# Tuning a nanobody against a putative transcriptional regulator

The starting design is a 125-residue nanobody that rests all three CDR loops on a largely helical patch of its target, a putative transcriptional regulator.

Target: MQADKWFSNLKRIRKDAHLTQEELAKCVGVRRETISQLEAGKGNPSLLTVLKIAEFLETPVDELFKLAD

Starting nanobody: QVQLQESGGGLVQAGGSLRLSCTTSGFIASNSWTSWFRQAPGEEREFVGEILADFGITRYADSVKGRFTISRDNAKNTFYLQMNSLKTEDTAVYYCARRRSFRSTWGVVSSYGPWGQGTQVTVSS

The predicted pose of the binder on its target:
Amino acid sequence: MQADKWFSNLKRIRKDAHLTQEELAKCVGVRRETISQLEAGKGNPSLLTVLKIAEFLETPVDELFKLAD
Amino acid sequence: QVQLQESGGGLVQAGGSLRLSCTTSGFIASNSWTSWFRQAPGEEREFVGEILADFGITRYADSVKGRFTISRDNAKNTFYLQMNSLKTEDTAVYYCARRRSFRSTWGVVSSYGPWGQGTQVTVSS
């Protein structure tokens, strides 16, 4: 059985792109708090939000977010 | 193929202002960075600032913060570098360039291209 938890590489990838949380949020059309929660491995984002982030950062979803054990 | 051409360089007195233009041919993706660099004689190209195309997010080197502003005219495919309070240290050839991909390393010359031909800015005391 896989864990129901996940961890995020979003913070590292966002910082490598030299964007603040606020800037990334603006670019993908969400609140900054949504980005903050995702970076902490929290929240329950919609699939659409995840796909928008992945497309904008040119980064596969499975590089951004991984299931934890 | 995207091409970039700088214009607007010239001779200006210290304390003065000058606006450079970077005209691009071709389409610009919404997540594309357009950057300004400068190069004084005997120096490496130095990052000046950049703008993220459709979102207007800007960054500046510490040496130009508060004096230089980057903007875009979407209707003309033109990016501007407004330079105020010019100093003799700002004398250089100014280049515009695009970051090769969204995830390319920021501020490193090899992460950028294509480049314009450059426009000379000379600030006299």

Numbering is sequential along each chain and follows no antibody scheme. In CDR1, Asn31 hydrogen-bonds to target Phe56 and Glu58. In CDR2, Phe55 meets target Lys26, Cys27 and Phe56, while Ile57 and Arg59 converge on target Glu23. In CDR3, Phe102 covers a mostly hydrophobic patch, Arg103 pairs with target Glu63, and Trp106 leans on target His18.

All structures, and all verdicts on whether binding rises, falls or holds, are computed rather than measured. Each mutant is compared with its parent, the best design so far.

## 1. Trp106→Phe

How does Trp106→Phe affect binding strength?

Result: Predicted binding is about the same, and the parent stays.

The smaller ring still lies against target His18, suggesting that this CDR3 contact does not need tryptophan's bulk.

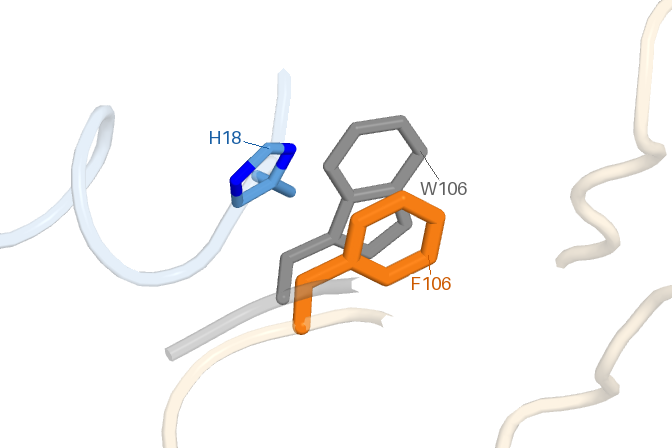
Trp106→Phe beside target His18, with the old side chain gray, the new one orange and target residues blue. Each close-up shows one of several predicted models, with close polar atoms joined by dashes; the description keeps to bonds found in a majority of the models.

## 2. Phe102→Ile

With Phe102→Ile, is binding tightened or loosened?

Result: Tightened, by prediction, and this mutant becomes the parent.

Isoleucine gives up target Ala17 and Leu19 but keeps Phe56, Leu57 and Glu58. Next door, binder Ser101 gains a hydrogen bond to that glutamate. A compact, branched side chain may let CDR3 settle more comfortably.

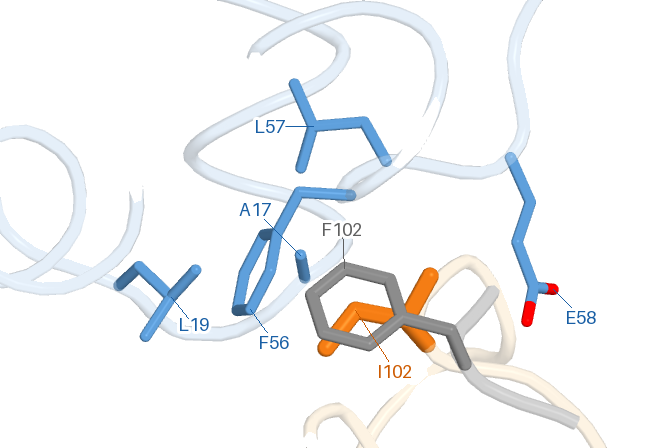
Phe102→Ile among target Ala17, Leu19, Phe56, Leu57 and Glu58.

## 3. Asn31→Ile

Should Asn31→Ile go into the affinity-maturation round?

Result: No; it is predicted to undermine binding.

Asparagine touches target Phe56 and hydrogen-bonds to its backbone and to Glu58. Isoleucine's nonpolar side chain cannot form those bonds and finds no lasting contact. Binder Ser101 also loses its link to target Glu58.

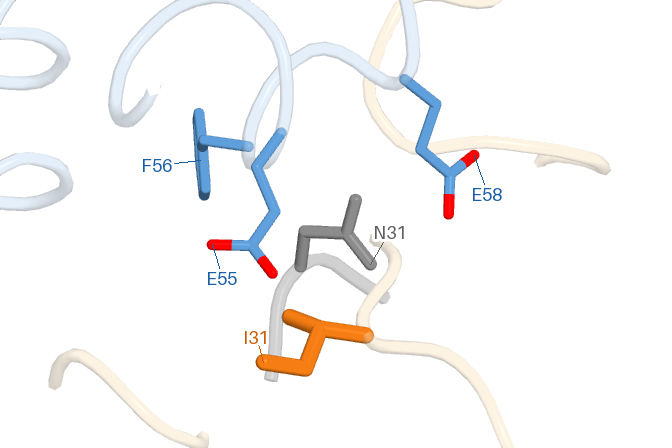
Asn31→Ile near target Glu55, Phe56 and Glu58.

## 4. Asn31→Arg + Ser104→Phe

Is Asn31→Arg + Ser104→Phe predicted to give the better binder?

Result: No, predicted far worse.

The pair replaces the hydrogen-bonding asparagine and enlarges a CDR3 serine that only grazes target Asp16. The mutant cannot be placed reliably, so contacts cannot tell us which mutation is responsible.

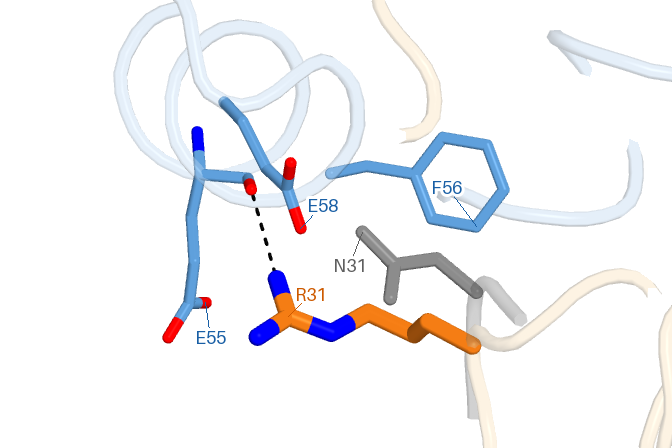
Asn31→Arg near target Glu55, Phe56 and Glu58.

## 5. Trp33→Ser

Is the nanobody a worse binder after Trp33→Ser?

Result: Yes, its computed binding is weaker.

This CDR1 tryptophan only brushes target Ala17, His18 and Leu19, and serine makes no stable contact. Such light contacts hardly explain the loss; perhaps the large ring supports the surrounding loops.

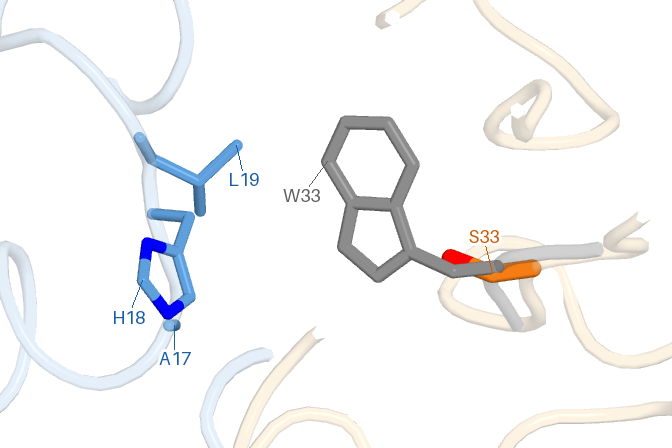
Trp33→Ser beside target Ala17, His18 and Leu19.

## 6. Arg99→Lys + Thr105→Ile

What does Arg99→Lys + Thr105→Ile do to binding strength?

Result: Modelled binding is essentially unaffected, so the parent is kept.

Arginine's hydrogen bond to the backbone of target Ala17 fades to a light touch with lysine, and isoleucine drops threonine's faint contact with target Asp16. Neither CDR3 interaction appears essential.

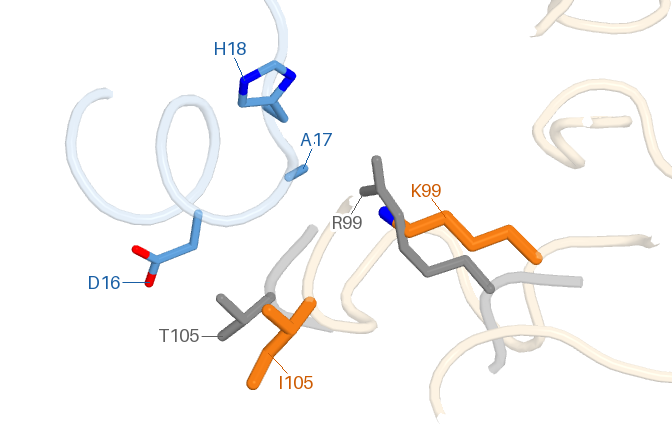
Arg99→Lys + Thr105→Ile near target Asp16, Ala17 and His18.

## 7. Asn31→Tyr

Does Asn31→Tyr tighten or loosen binding?

Result: It loosens predicted binding greatly.

Tyrosine still rests against target Phe56, and binder Leu52 joins it, but asparagine's hydrogen bonds are gone. As with isoleucine, a more hydrophobic side chain seems a poor substitute for a small, well-placed amide.

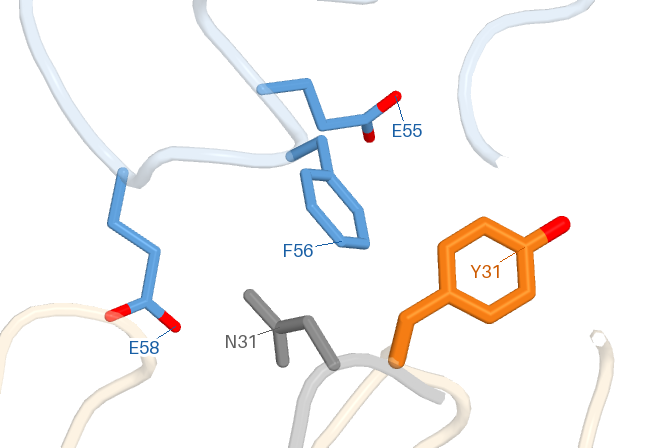
Asn31→Tyr near target Glu55, Phe56 and Glu58.

## 8. Arg59→Glu + Ser101→Glu

Does Arg59→Glu + Ser101→Glu belong in the affinity-maturation round?

Result: No; it is expected to undermine binding severely.

In the parent, Arg59 forms a salt bridge with target Glu23 and bonds to the backbone of target His18, while Ser101 bonds to target Glu58. Both mutations put an acid near an acid. Repulsion is plausible, though the mutant's placement is uncertain.

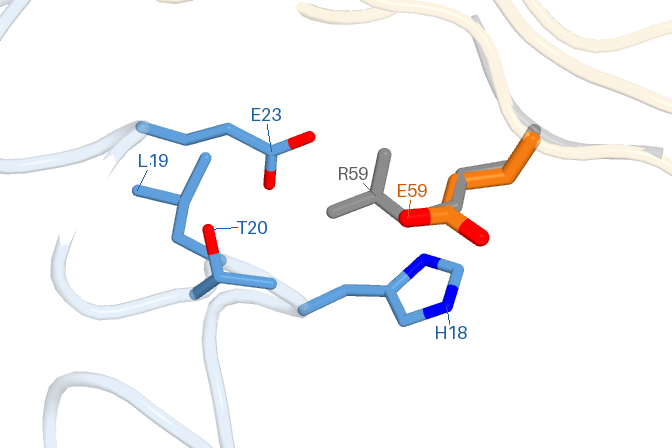
Arg59→Glu, laid onto the parent's pose, with target His18, Leu19, Thr20 and Glu23.

## 9. Ile57→His + Arg99→Asp

Is the Ile57→His + Arg99→Asp mutant the better binder?

Result: No, predicted much worse.

Histidine replaces a nonpolar contact with target Glu23, and aspartate cannot donate arginine's hydrogen bond to target Ala17. Since lysine is tolerated at binder position 99, charge may matter more than that bond. No dependable pose emerges, however, and either mutation could be responsible.

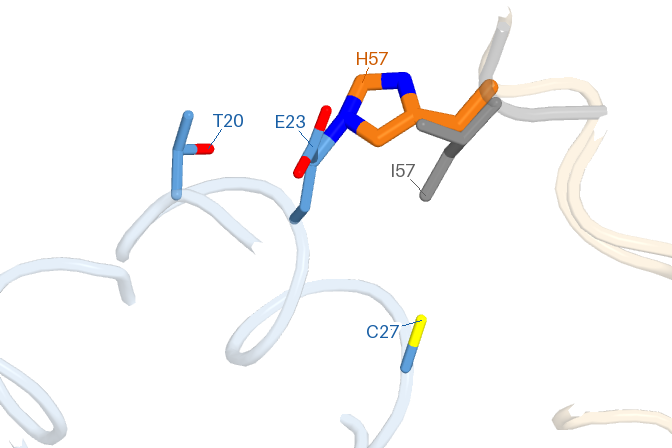
Ile57→His near target Thr20, Glu23 and Cys27.

## 10. Asn31→Tyr + Leu52→Met

Does Asn31→Tyr + Leu52→Met bind worse than the parent?

Result: Yes, far worse in the prediction.

Leu52, in CDR2, only skims target Leu19, Cys27 and Phe56, and the mutant has no trustworthy pose. Tyrosine at 31 is already costly alone, and methionine does not rescue it.

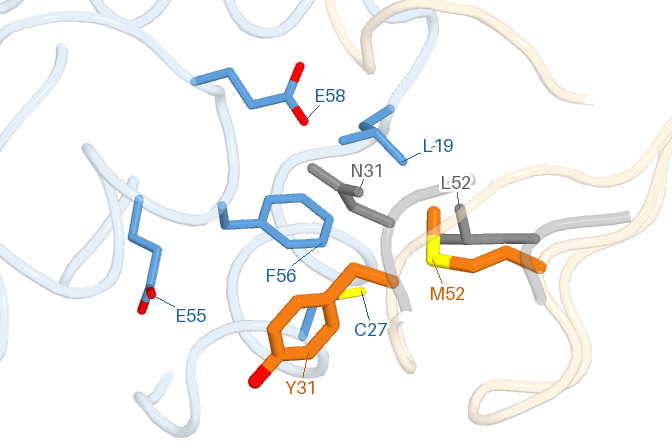
Asn31→Tyr + Leu52→Met with target Leu19, Cys27, Phe56 and Glu58.

## 11. Phe55→Tyr

What impact does Phe55→Tyr have on binding strength?

Result: Computed binding holds about level, and the parent stays.

Tyrosine keeps the ring's contacts with target Cys27 and Phe56, so its hydroxyl seems easily accommodated. A backbone hydrogen bond to target Lys26, absent in this parent, brings no clear benefit.

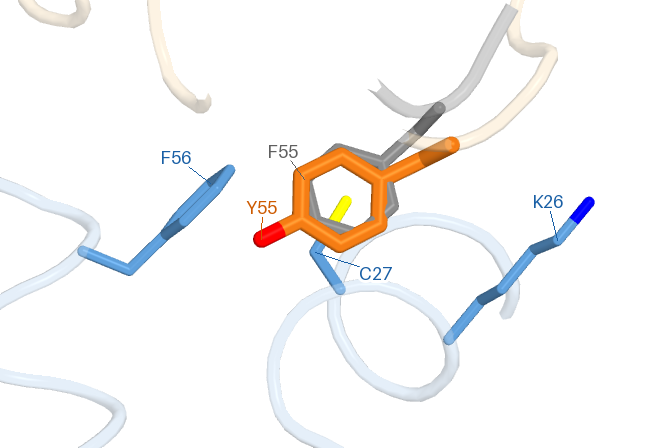
Phe55→Tyr beside target Lys26, Cys27 and Phe56.

## 12. Trp106→Pro + Ser110→Gly

With Trp106→Pro + Ser110→Gly, is binding tightened or loosened?

Result: Tightened, as modelled, and both mutations enter the new parent.

Proline keeps the contact with target His18, while position 110 has no steady partner before or after. Binder Phe55 and Arg59 stop packing against target Phe56 and His18, respectively. The contacts do not explain the gain; either mutation might favor a better CDR3 shape.

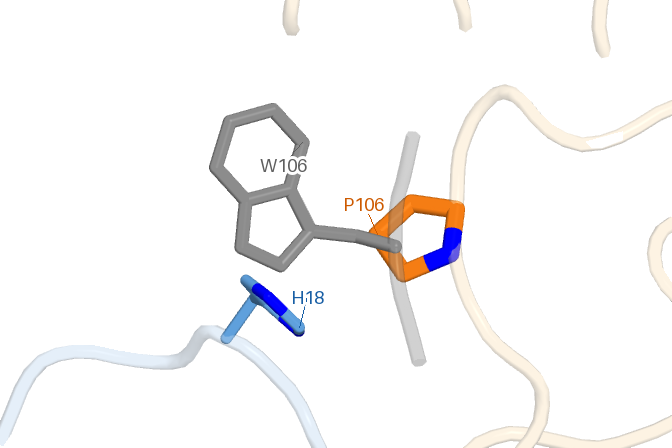
Trp106→Pro beside target His18.

## 13. Ser101→Val + Ile102→Leu

Should Ser101→Val + Ile102→Leu go forward for affinity maturation?

Result: No; it is predicted to weaken binding.

Valine trades serine's bond to target Glu58 for contact with Phe56, and leucine shifts toward target Asp16 and Ala17 while keeping Leu57. Binder Arg103 lets go of target Thr59, Glu63 and Leu57. A new salt bridge from binder Arg100 to target Glu58 apparently cannot compensate.

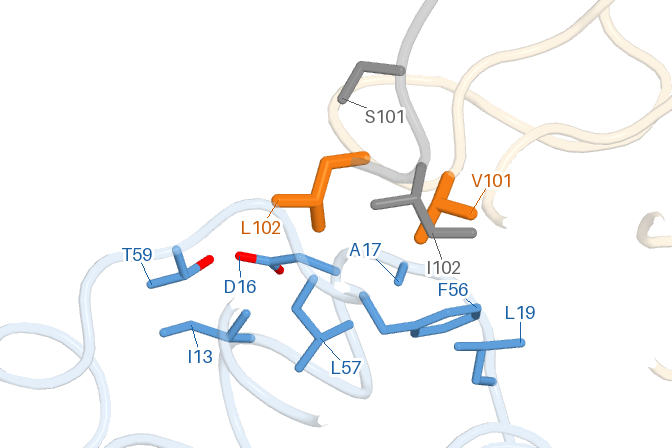
Ser101→Val + Ile102→Leu among target Asp16, Ala17, Phe56 and Leu57.

## 14. Asn31→Lys + Phe55→Ile

Is Asn31→Lys + Phe55→Ile predicted to improve on the parent?

Result: No, predicted far worse.

Lysine still touches target Phe56 but hydrogen-bonds to the backbone of Cys27 instead of asparagine's partners. Isoleucine sits against target Lys26 and Cys27 without the backbone bond. The loss fits the other Asn31 replacements, though either mutation may contribute.

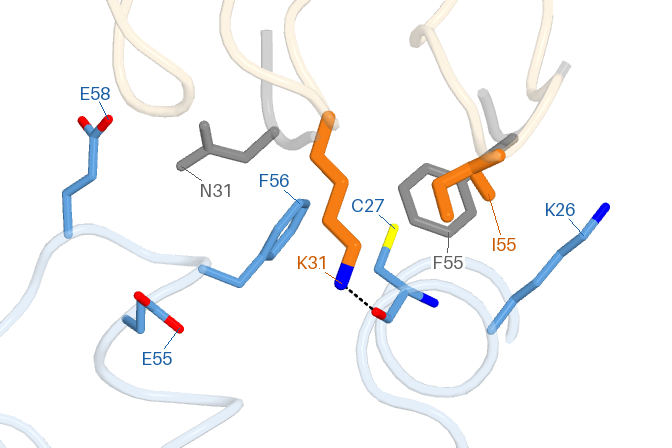
Asn31→Lys + Phe55→Ile with target Lys26, Cys27, Phe56 and Glu58.

## 15. Ile102→Arg + Arg103→Lys

Is the nanobody a worse binder after Ile102→Arg + Arg103→Lys?

Result: Yes, its modelled binding is much weaker.

Arg102 gains a salt bridge to target Glu58 and a bond to Leu57's backbone, but leaves Phe56. Lys103 abandons target Leu57, Thr59 and Glu63 for a backbone bond to His18, and binder Ser101 loses its hydrogen bond. The new polar contacts seem a poor exchange for the old arrangement.

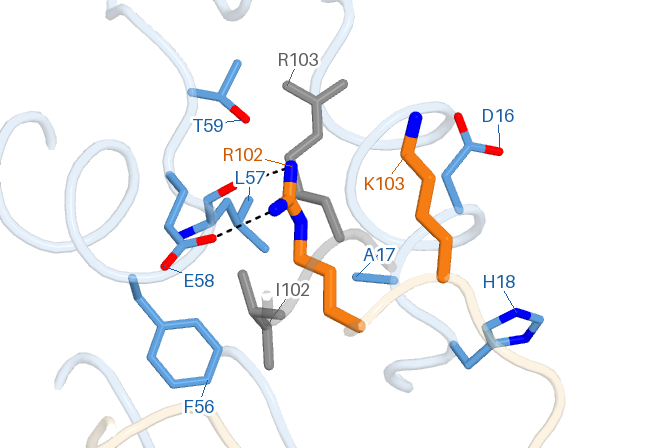
Ile102→Arg + Arg103→Lys near target His18, Phe56, Leu57, Glu58 and Thr59.

## 16. Phe55→Pro

How does Phe55→Pro change binding strength?

Result: Predicted binding falls sharply.

Proline touches target Lys26 and Cys27 but loses the backbone bond to Lys26. Binder Arg103 leaves target Leu57 and gains a salt bridge to Asp16. Since the backbone bond makes little difference with tyrosine, the missing aromatic ring or a constrained CDR2 may matter more.

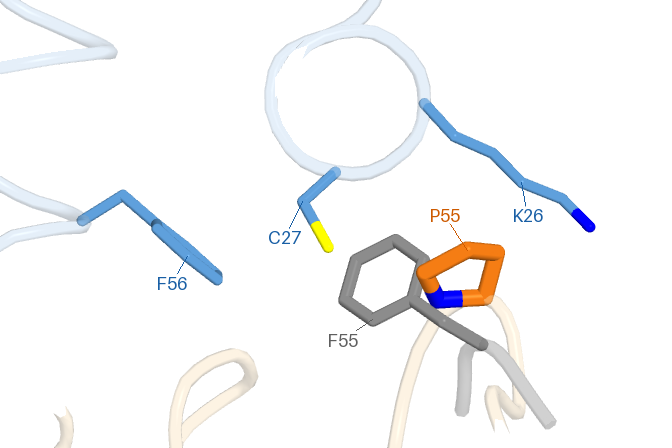
Phe55→Pro beside target Lys26, Cys27 and Phe56.

## 17. Ser30→Arg + Ser111→Tyr

Does Ser30→Arg + Ser111→Tyr tighten or loosen binding?

Result: Seemingly neither, by prediction, so the parent stands.

In CDR1, arginine swaps a glancing contact with target Phe56 for a hydrogen bond to the backbone of target Cys27. Binder position 111 stays off the interface. An added hydrogen bond need not improve a design.

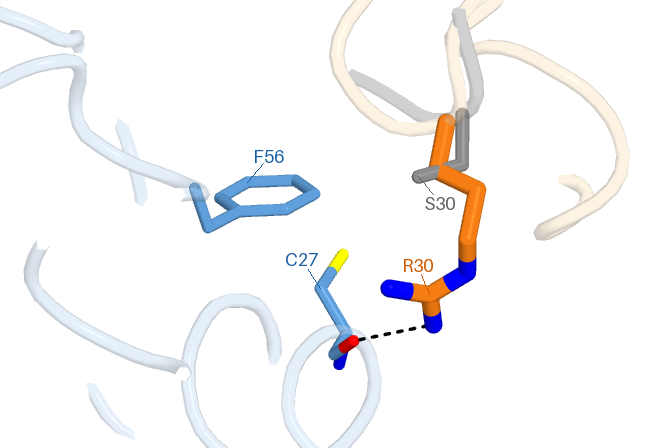
Ser30→Arg near target Cys27 and Phe56.

## 18. Ile102→Phe

Should Ile102→Phe join the affinity-maturation round?

Result: No; it is predicted to weaken binding greatly.

The restored ring reaches target Ala17 but leaves Glu58. Binder Ser101 loses its bond to that glutamate, and binder Arg103 loses target Leu57 and Glu63. Despite added contacts elsewhere, this supports the idea that isoleucine helps its neighbors engage.

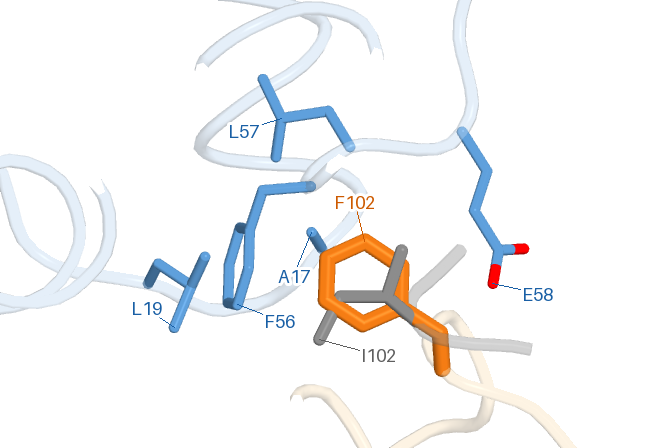
Ile102→Phe among target Ala17, Leu19, Phe56, Leu57 and Glu58.

## What this target wants

The best design is mutant 12, carrying Phe102→Ile + Trp106→Pro + Ser110→Gly. It is predicted to bind far better than the start, with moderate confidence in the modelled interface.

Final nanobody: QVQLQESGGGLVQAGGSLRLSCTTSGFIASNSWTSWFRQAPGEEREFVGEILADFGITRYADSVKGRFTISRDNAKNTFYLQMNSLKTEDTAVYYCARRRSIRSTPGVVGSYGPWGQGTQVTVSS

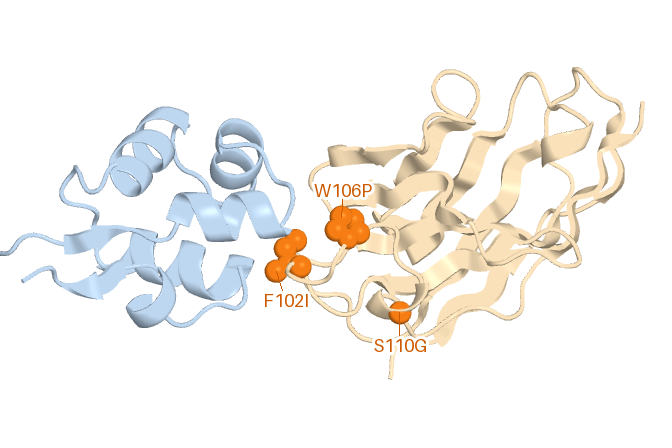
The final complex, with the target pale blue, the binder pale orange and side chains that differ from the start as orange spheres.

The predictions favor a binder centered on target Phe56, Leu57 and Glu58, with a small amide at 31, a hydrogen-bonding serine at 101 and a compact isoleucine at 102. On either side, binder Arg59 and Arg103 meet target Glu23 and Glu63, and binder Ile57 lies against Glu23. The evidence for 57, 59, 101 and 103 comes only from paired mutations.

They also favor tryptophan at 33, an aromatic ring at 55, and proline at 106 together with glycine at 110. They argue against hydrophobic or long side chains at 31, proline at 55, phenylalanine at 102 and, more tentatively, acids facing the target's glutamates.